The target is a bacterial SEC-C motif domain protein.

Target sequence: MYWKKELKRGKQFLADKELVKAMRCFESAVDNCPVTSSAGLEKSLFFLGITLKKLGRTDSAMRCWHLGRKIRNEGRSRQMISIHSNRYGMYRNGDSDQVEDEKAFFGLQLERYFKTKKAKRFCSEAERDVILDIIGAYWSELQADGNFHQLSIDEKIRFFRNQPVIFPVADISSLNNDSSGEIIYTDFKKGELQSMDDLCSCGSGMLFSQCCGRIKSSVELDSGKF

Starting binder sequence: MNKGFALLRRYLDDPDDLSDEEFEELIRFLKALGKFFFRWIRRRGEANEYLESYYDFDSDDVDIDFLLMQYFLFRDDFSDEFLDEFFREFDR

Predicted starting complex, target first:
Amino acid sequence: MYWKKELKRGKQFLADKELVKAMRCFESAVDNCPVTSSAGLEKSLFFLGITLKKLGRTDSAMRCWHLGRKIRNEGRSRQMISIHSNRYGMYRNGDSDQVEDEKAFFGLQLERYFKTKKAKRFCSEAERDVILDIIGAYWSELQADGNFHQLSIDEKIRFFRNQPVIFPVADISSLNNDSSGEIIYTDFKKGELQSMDDLCSCGSGMLFSQCCGRIKSSVELDSGKF
Amino acid sequence: MNKGFALLRRYLDDPDDLSDEEFEELIRFLKALGKFFFRWIRRRGEANEYLESYYDFDSDDVDIDFLLMQYFLFRDDFSDEFLDEFFREFDR
């Protein structure tokens, strides 16, 4: 009942180009939809994904559509994935195969990194730059070796997961226990992760700048040390 | 306000407010809008043939949620020139 009203209200806000209000309504619809209503949950995720794409948050949109497809394979979320995903299930940007491979590698390593943190995002630009530089160094070595180009996508994912990337602010043993099959897309070319409405994604209700986004002293890294 | 967009707004406010005839008219309007948009961008060299092949407006699978998805995804790309041309053809 309540989630159906939120879904209707979200569509109305979307029609009025009130994108943030629409997003909040669709998020509420997803949160309140009964688990037994697979069609309702998938539809709510479908429209949440549309709203997130319009907000420029393409990785979050793809995540919504992948969740929607897992819930109900015959829904519209599957169609959005087919239209908008690359070979790895990440948002398609017209990239070459090599750039898609690179984004997949970075996404897998970022997923491993974020699993060791309570916040599922960078706390500062300095943290982001350091972590991306570390991942980039491993990618450069992997490219020089060149042994993966003939692998299938599934084989490449397994190969990328088995690379021994070490992060200075994370427990190394936690990085070795990553979940299989999940890829987090980020826009590496912009050097940003998307955020929801400047509120912290940890669910605290605080502004990002006052919670997970508080700037702390950067860990200065010797590139040969990790 | 154009009659098609007025029907859309009424549908979003209360789906049960539309008669069966009005709902069918809304479906025809959204289908025509989507078809015309893809022809428009194709003529201007902006078409994505892969994307276009996934949007079969004449399929038995087309329902209101599909048509709303199309509208919401692409309406920000509707120029004033596009809408003027569409309504000249759609309204005759």
């Amino acid at each position: 009942m309540y989630w159906k009203k939120e879904l209707k209200r979200g569509k109305q806000f979307l029609a009025d180009k009130e994108l943030v209000k629409a997003m909040r309504c669709f998020e509420s619809a997803v949160d309140n939809c009964p688990v037994t209503s697979s069609a309702g949950l998938e539809k709510s995720l479908f429209f949440l994904g549309i709203t997130l794409k319009k907000l420029g948050r393409t990785d979050s949109a793809m995540r919504c559509w992948h969740l929607g497809r897992k819930i109900r394979n015959e829904g519209r979320s599957r169609q959005m994935i087919s239209i908008h995903s690359n070979r790895y299930g990440m948002y398609r940007n017209g990239d070459s195969d090599q750039v898609e491979d690179e984004k997949a590698f970075f996404g897998l390593q970022l997923e491993r990194y974020f699993k060791t943190k309570k916040a599922k995002r960078f706390c500062s630009e300095a943290e982001r730059d350091v972590i991306l530089d570390i991942i980039g160094a491993y990618w450069s070595e992997l490219q020089a070796d060149g042994n993966f180009h003939q692998l299938s996508i599934d084989e490449k994912i397994r190969f990328f997961r088995n690379q021994p990337v070490i992060f200075p602010v994370a427990d190394i043993s936690s990085l070795n226990n990553d979940s299989s099959g999940e890829i987090i897309y980020t826009d590496f070319k912009k050097g940003e992760l998307q955020s929801m409405d400047d509120l912290c994604s940890c669910g605290s209700g605080m502004l990002f700048s006052q919670c997970c986004g508080r700037i702390k002293s950067s860990v200065e890294l010797d590139s040969g040390k990790f | 306000m154009n009659k098609g967009f007025a029907l859309l707004r009424r549908y979003l406010d209360d789906p049960d407010d539309l008669s069966d005839e009005e709902f069918e008219e809304l479906i025809r309007f959204l289908k025509a809008l989507g078809k015309f948009f893809f022809r428009w961008i194709r003529r201007r060299g902006e078409a994505n043939e892969y994307l276009e092949s996934y949007y079969d407006f004449d399929s038995d699978d087309v329902d209101i949620d599909f048509l709303l998805m199309q509208y919401f995804l692409f309406r920000d790309d509707f120029s004033d020139e596009f809408l003027d041309e569409f309504f000249r053809e759609f309204d005759r």

All structures and binding outcomes here are computer predictions, not measurements.

## Design 1: F66D

For the F66D variant, the predicted strength of binding shrinks. In the starting binder, F66 in helix 4 lies against target R76 and Q79, and the variant has no reliable docked structure. Aspartate could in principle pair with the arginine, but it probably cannot replace the ring's nonpolar cover over these long side chains.

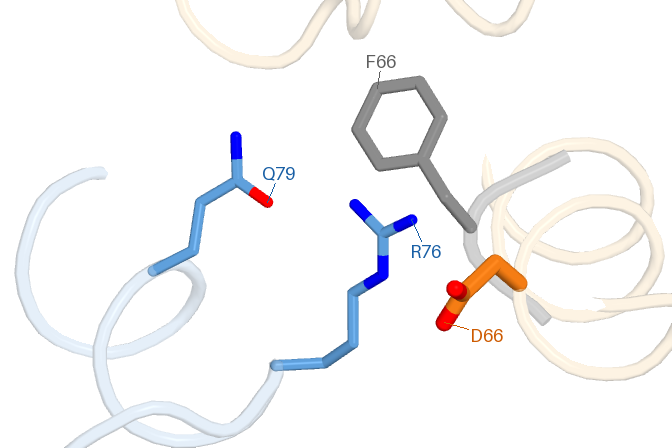
F66D near target R76 and Q79, with the old side chain gray, the new one orange and target residues blue. Only one of the repeated predictions is pictured each time, with dashes for its possible hydrogen bonds; a bond that most other predictions lack is treated as absent in the text.

## Design 2: L68P

L68P is predicted to be a worse binder than the current lead, still the starting sequence. Binder L68 only grazes target F47, yet the variant cannot be placed with confidence. Proline lacks the backbone NH that a helix needs, so it likely distorts helix 4, which carries much of the interface.

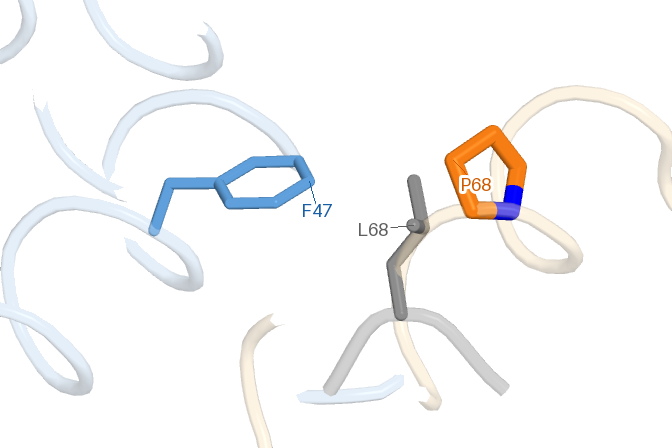
L68P beside target F47.

## Design 3: L12W

With L12W, modelled binding is weaker than that of the current lead. Binder L12, in helix 1, makes a backbone hydrogen bond with target Q12. Tryptophan could keep such a bond, so the contacts do not explain why the docking becomes uncertain. The larger side chain may fit poorly.

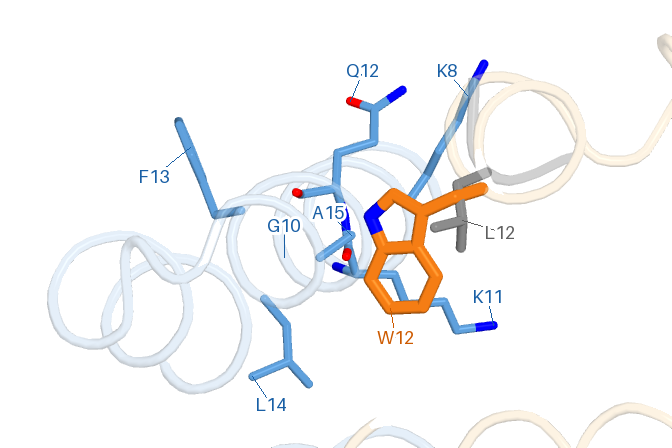
L12W laid onto the earlier design's pose, near target K8, K11, Q12 and A15.

## Design 4: D63I+F66G

D63I+F66G weakens predicted binding, and no trustworthy complex emerges. Binder loop residue D63 forms a salt bridge with target R76, while F66 rests on R76 and Q79. Isoleucine removes the charge and glycine removes the ring, so R76 stands to lose two partners. Either change could be responsible.

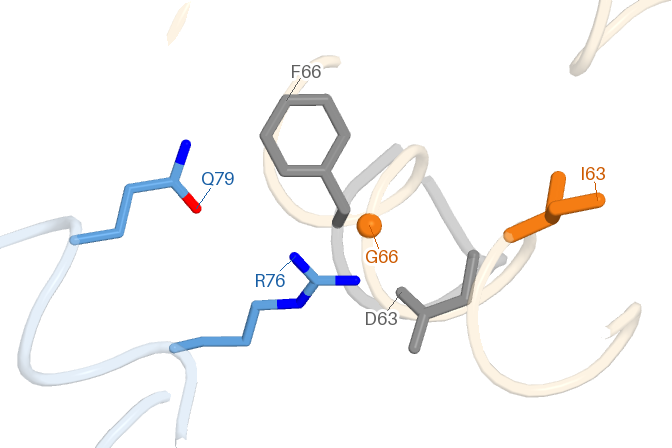
D63I+F66G with target R76 and Q79.

## Design 5: Y54L

Computed binding strength drops for Y54L. Binder Y54, in helix 3, sits against target S82 and I83, and the leucine variant finds no convincing placement. Leucine is hydrophobic enough to suit I83, which suggests that a flat ring or a polar group also matters here.

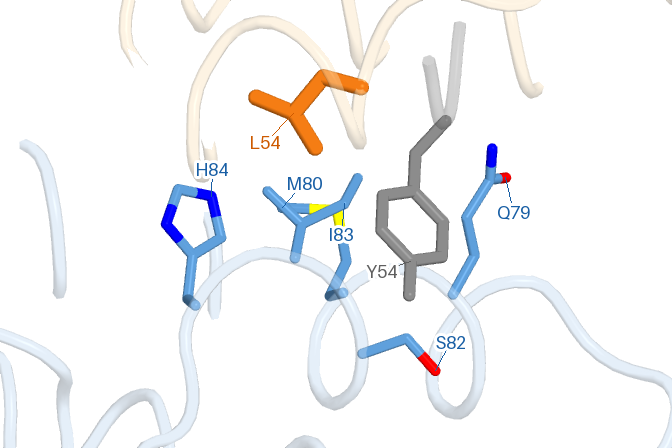
Y54L laid onto the earlier design's pose, near target S82, I83 and H84.

## Design 6: L12M+F66M

L12M+F66M is expected to bind less well than the current lead. Flexible methionines replace both binder L12, with its backbone bond to target Q12, and the F66 ring on target R76 and Q79. Both stay nonpolar, but the modelled complex is unreliable, and the loss cannot be assigned to one position.

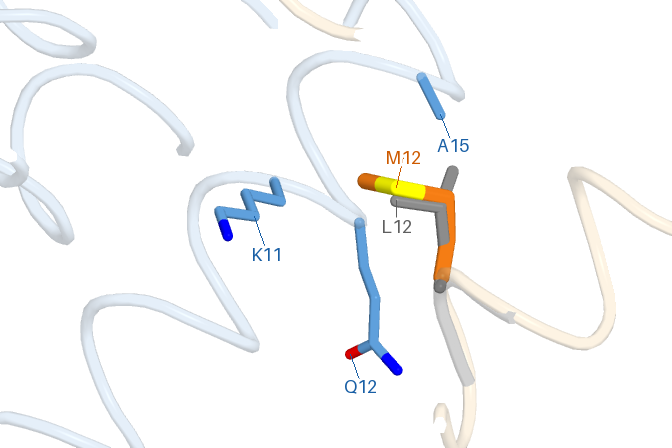
L12M laid onto the earlier design's pose, near target K11, Q12 and A15.

## Design 7: D13V+Y55F

For D13V+Y55F, predicted binding falls below that of the current lead. Binder D13 hydrogen-bonds to target Q12 and, through the backbone, to K8, while binder Y55 leans on target I83. Valine has no side-chain hydrogen-bonding group, and phenylalanine drops the tyrosine hydroxyl. With the docking uncertain, this design alone cannot separate the two effects.

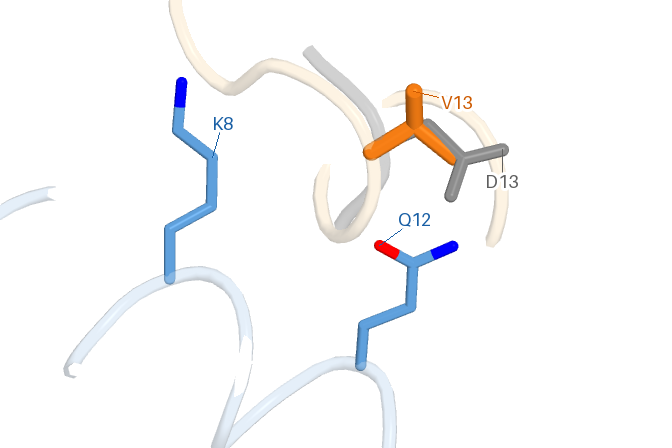
D13V beside target K8 and Q12.

## Design 8: Y54D+D76E

Y54D+D76E weakens modelled binding and leaves no dependable structure of the complex. Y54D puts a small charged group where a ring meets target S82 and I83. D76E keeps its charge but lengthens the helix 4 side chain that bridges target K17 and K54. The first is the harsher change chemically, though either may contribute.

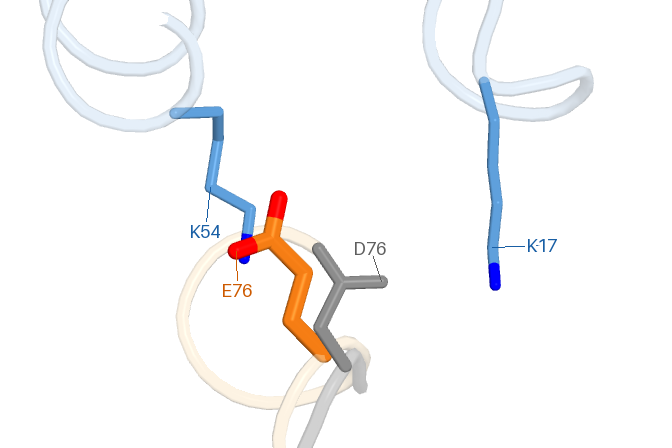
D76E laid onto the earlier design's pose, with target K17 and K54.

## Design 9: D65I

For D65I, the expected strength of binding declines. Binder D65, in helix 4, forms salt bridges with target K11 and K43 and also lies against K43. Isoleucine cannot pair with either lysine, a plausible reason why the variant does not dock convincingly.

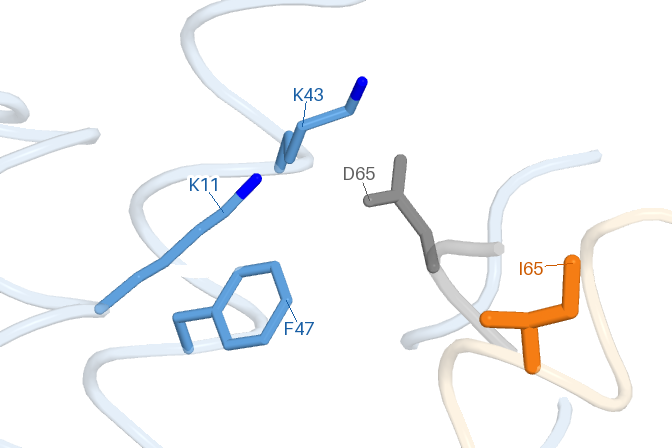
D65I laid onto the earlier design's pose, near target K11, K43 and F47.

## Design 10: L73S

L73S is modelled as a poorer binder than the current lead. Binder L73 rests against target K53, whose long hydrocarbon stem can suit a leucine. The serine variant has no well-defined placement, perhaps because a small polar residue covers less surface and supports helix 4 less well.

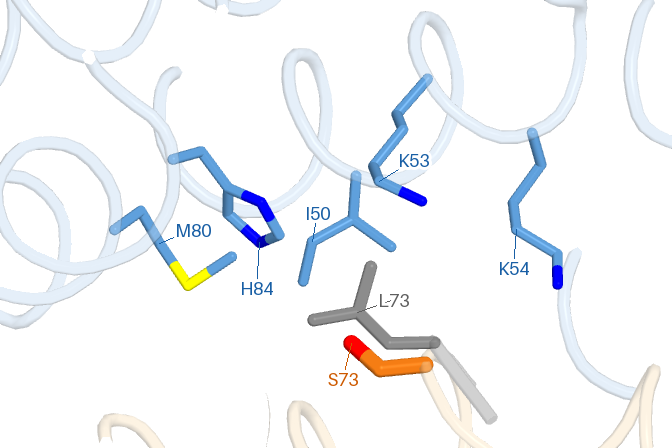
L73S laid onto the earlier design's pose, near target I50, K53 and K54.

## Design 11: Y55F

With Y55F alone, predicted binding is stronger than that of the current lead, and the change is carried forward. Binder Y55 touches target I83, whereas F55 keeps no consistent target contact. Neighboring Y54 gains a hydrogen bond to target H84, although binder R75 also comes close to the like-charged target K17.

The benefit may therefore be indirect, through a small shift in how helix 3 sits. The result also points to D13V as the likely liability in design 7.

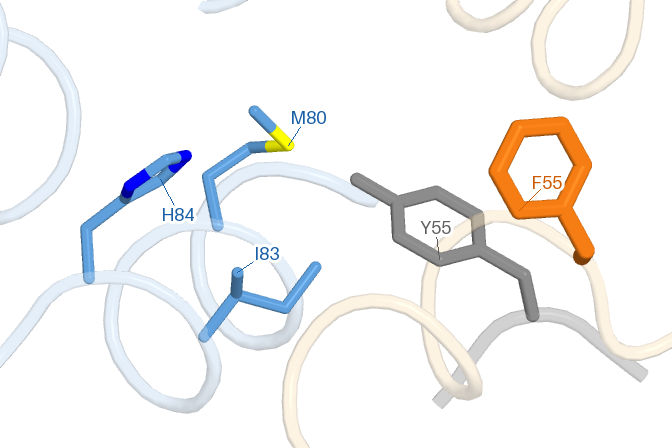
Y55F near target M80, I83 and H84.

## Design 12: Y54H

Y54H leaves predicted binding about unchanged and is not kept. In the current lead, binder Y54 contacts target I83 and hydrogen-bonds to H84. H54 lies against S82 and I83, with a hydrogen bond to S82 and a backbone bond with Q79.

Elsewhere, binder Y50, F55 and M69 gain contacts while L12, S53 and D65 lose some. Histidine is tolerated where leucine is not, which suggests that this site suits a ring able to hydrogen-bond.

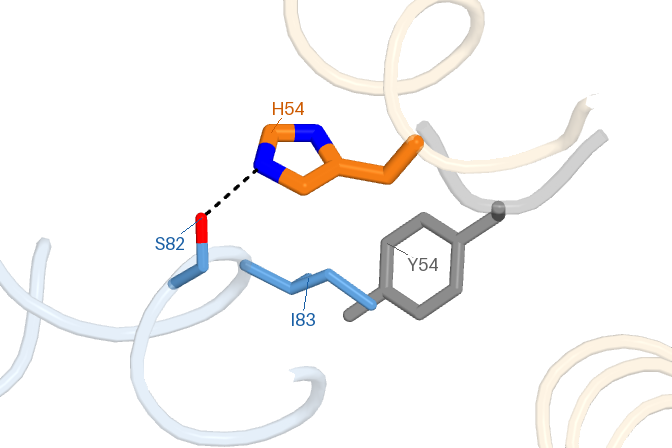
Y54H with target S82 and I83, the old binder laid onto the new pose.

## Design 13: F72L+L73Y

For F72L+L73Y, computed binding strength decreases. Binder F72 covers target L14, A15 and F47, while L72 keeps the first two, loses F47 and adds a backbone bond with K54. Binder L73 lies on target I50 and K54 in the current lead, but Y73 reaches to K53 and H84 instead, hydrogen-bonding to H84.

Binder Y54 loses its own bond to H84, and D13 its bond to target Q12. The new contacts apparently do not repay these losses and the reduced cover of F47 and I50, though neither change is isolated.

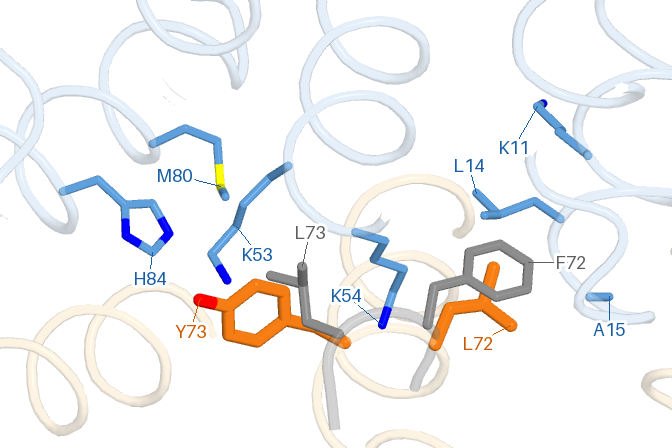
F72L+L73Y among target L14, A15, K53, K54 and H84.

## Design 14: M69L

M69L is predicted to be a much worse binder than the current lead. Binder M69 nestles among target F46, I50 and M80, and the leucine variant cannot be docked reliably. Both residues are hydrophobic, so shape is the likely issue: slender, flexible methionine may reach where branched leucine cannot.

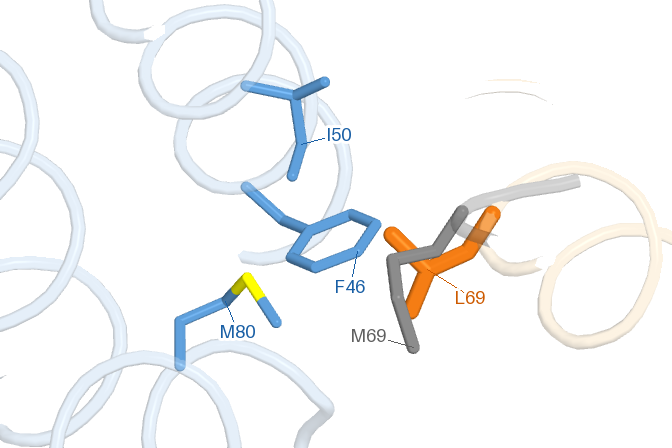
M69L among target F46, I50 and M80.

## Design 15: V62E

With V62E, modelled binding is on par with that of the current lead, which stays in place. Binder loop residue V62 just brushes target R76, and E62 makes no lasting contact despite its complementary charge. Binder D63 gains packing against R76 while D61 loses its backbone bond with it, apparently an even trade.

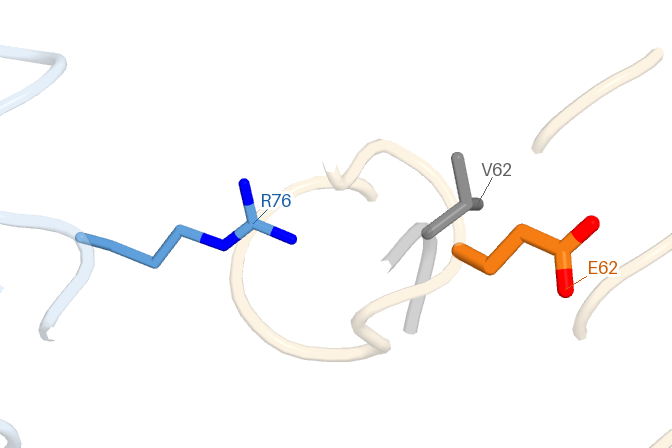
V62E near target R76.

## Design 16: I41K

I41K greatly strengthens predicted binding and joins Y55F in the current lead. This position in binder helix 2 has no consistent contact with the target before or after, so the contacts do not explain the gain. Lysine might favor the binder's own fold by replacing a hydrophobic side chain with a charged one, but that is conjecture.

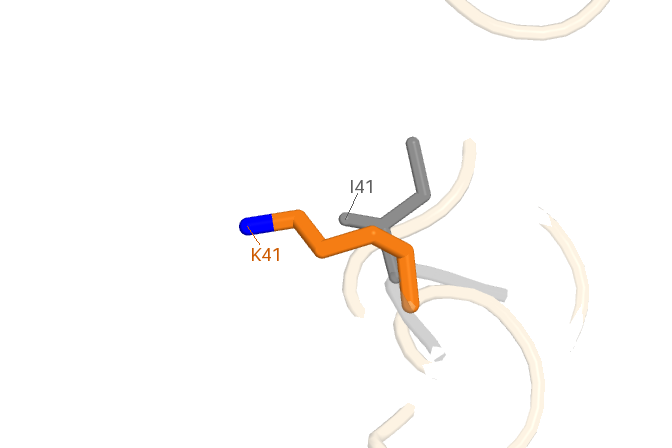
I41K, with no target residue close enough to be drawn.

## Design 17: F66L+R75Y

For F66L+R75Y, the predicted strength of binding grows, and both changes are carried forward. Binder L66 still rests on target R76 but gives up the contact F66 makes with Q79. Binder R75 hydrogen-bonds to the backbone of target L14 and A15 and lies against A15 and K17, placing two positive charges together.

Y75 keeps the L14 bond and the packing, loses the A15 bond and adds contact with target K54. Relief of charge repulsion is a plausible contributor, but neither change is tested alone.

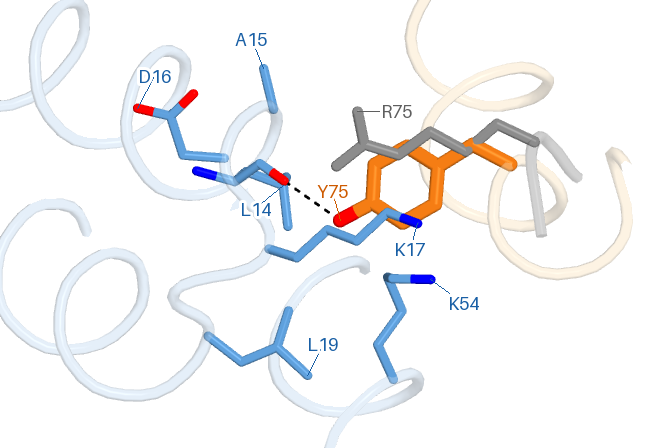
R75Y near target L14, A15, K17 and K54.

## Design 18: L68V

L68V is expected to bind far less well than the current lead and is dropped. Binder L68 by now sits against target F47, which the shorter valine scarcely reaches. Binder Y54 also loses packing on target H84, D65 loses packing on K43, and D61 loses its backbone bond with R76.

New contacts from binder Y50, L73 and Y75 evidently do not compensate. Like proline, valine offers less reach and suits a helix less well than leucine, which may explain both results at this position.

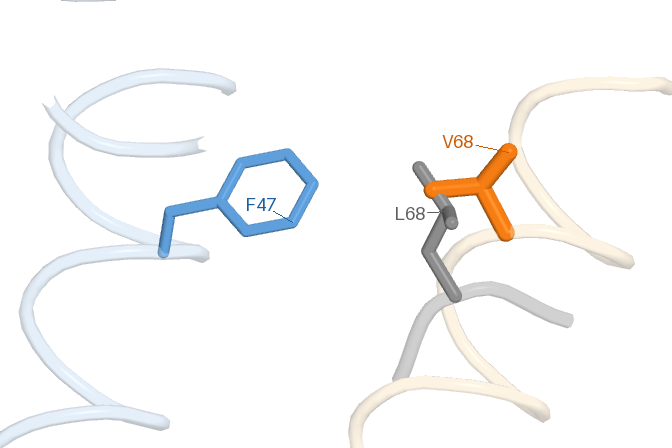
L68V beside target F47.

## The resulting binder

The best design overall is design 17, which carries I41K+Y55F+F66L+R75Y. It has a confidently modelled interface and is predicted to bind far better than the starting binder.

Final sequence: MNKGFALLRRYLDDPDDLSDEEFEELIRFLKALGKFFFRWKRRRGEANEYLESYFDFDSDDVDIDLLLMQYFLFYDDFSDEFLDEFFREFDR

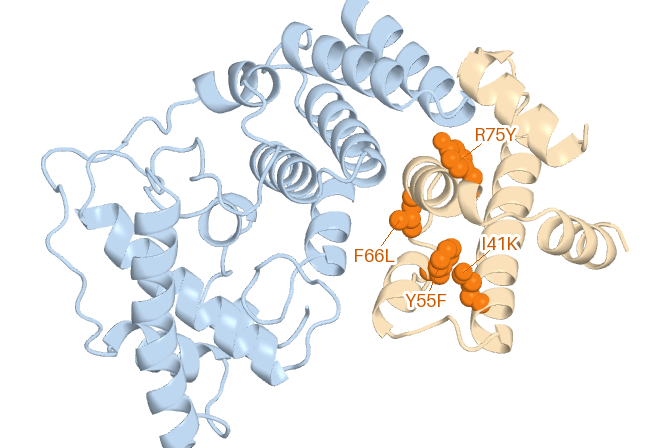
The whole final complex, with the target pale blue, the binder pale orange and side chains that differ from the start as orange spheres.

## What the target wants

The predictions favor a hydrophobic face on binder helix 4: M69 among target F46, I50 and M80, L68 on F47, F72 across L14, A15 and F47, and L73 on I50. Shape appears critical, since even M69L and L68V carry large predicted costs.

Around that face, they favor acidic binder residues opposite the target's positive charges: D61 and D63 at R76, D65 at K43, and D76 at K17 and K54. An extra acid at binder position 62 adds no clear benefit. Leucine at 66 and an uncharged tyrosine at 75 are favored as a pair.

On helix 3, position 54 appears to need a polar ring, tyrosine or histidine, beside target I83. On helix 1, the favored design keeps binder R9 paired with target D16, and L12 and D13 bonded to target Q12. F55 and K41 improve predicted binding without steady contacts of their own.

The predictions disfavor proline or valine at binder position 68, branched leucine at 69, tryptophan at 12, aspartate at 66, serine at 73, and hydrophobic replacements for the acids that bond to the target.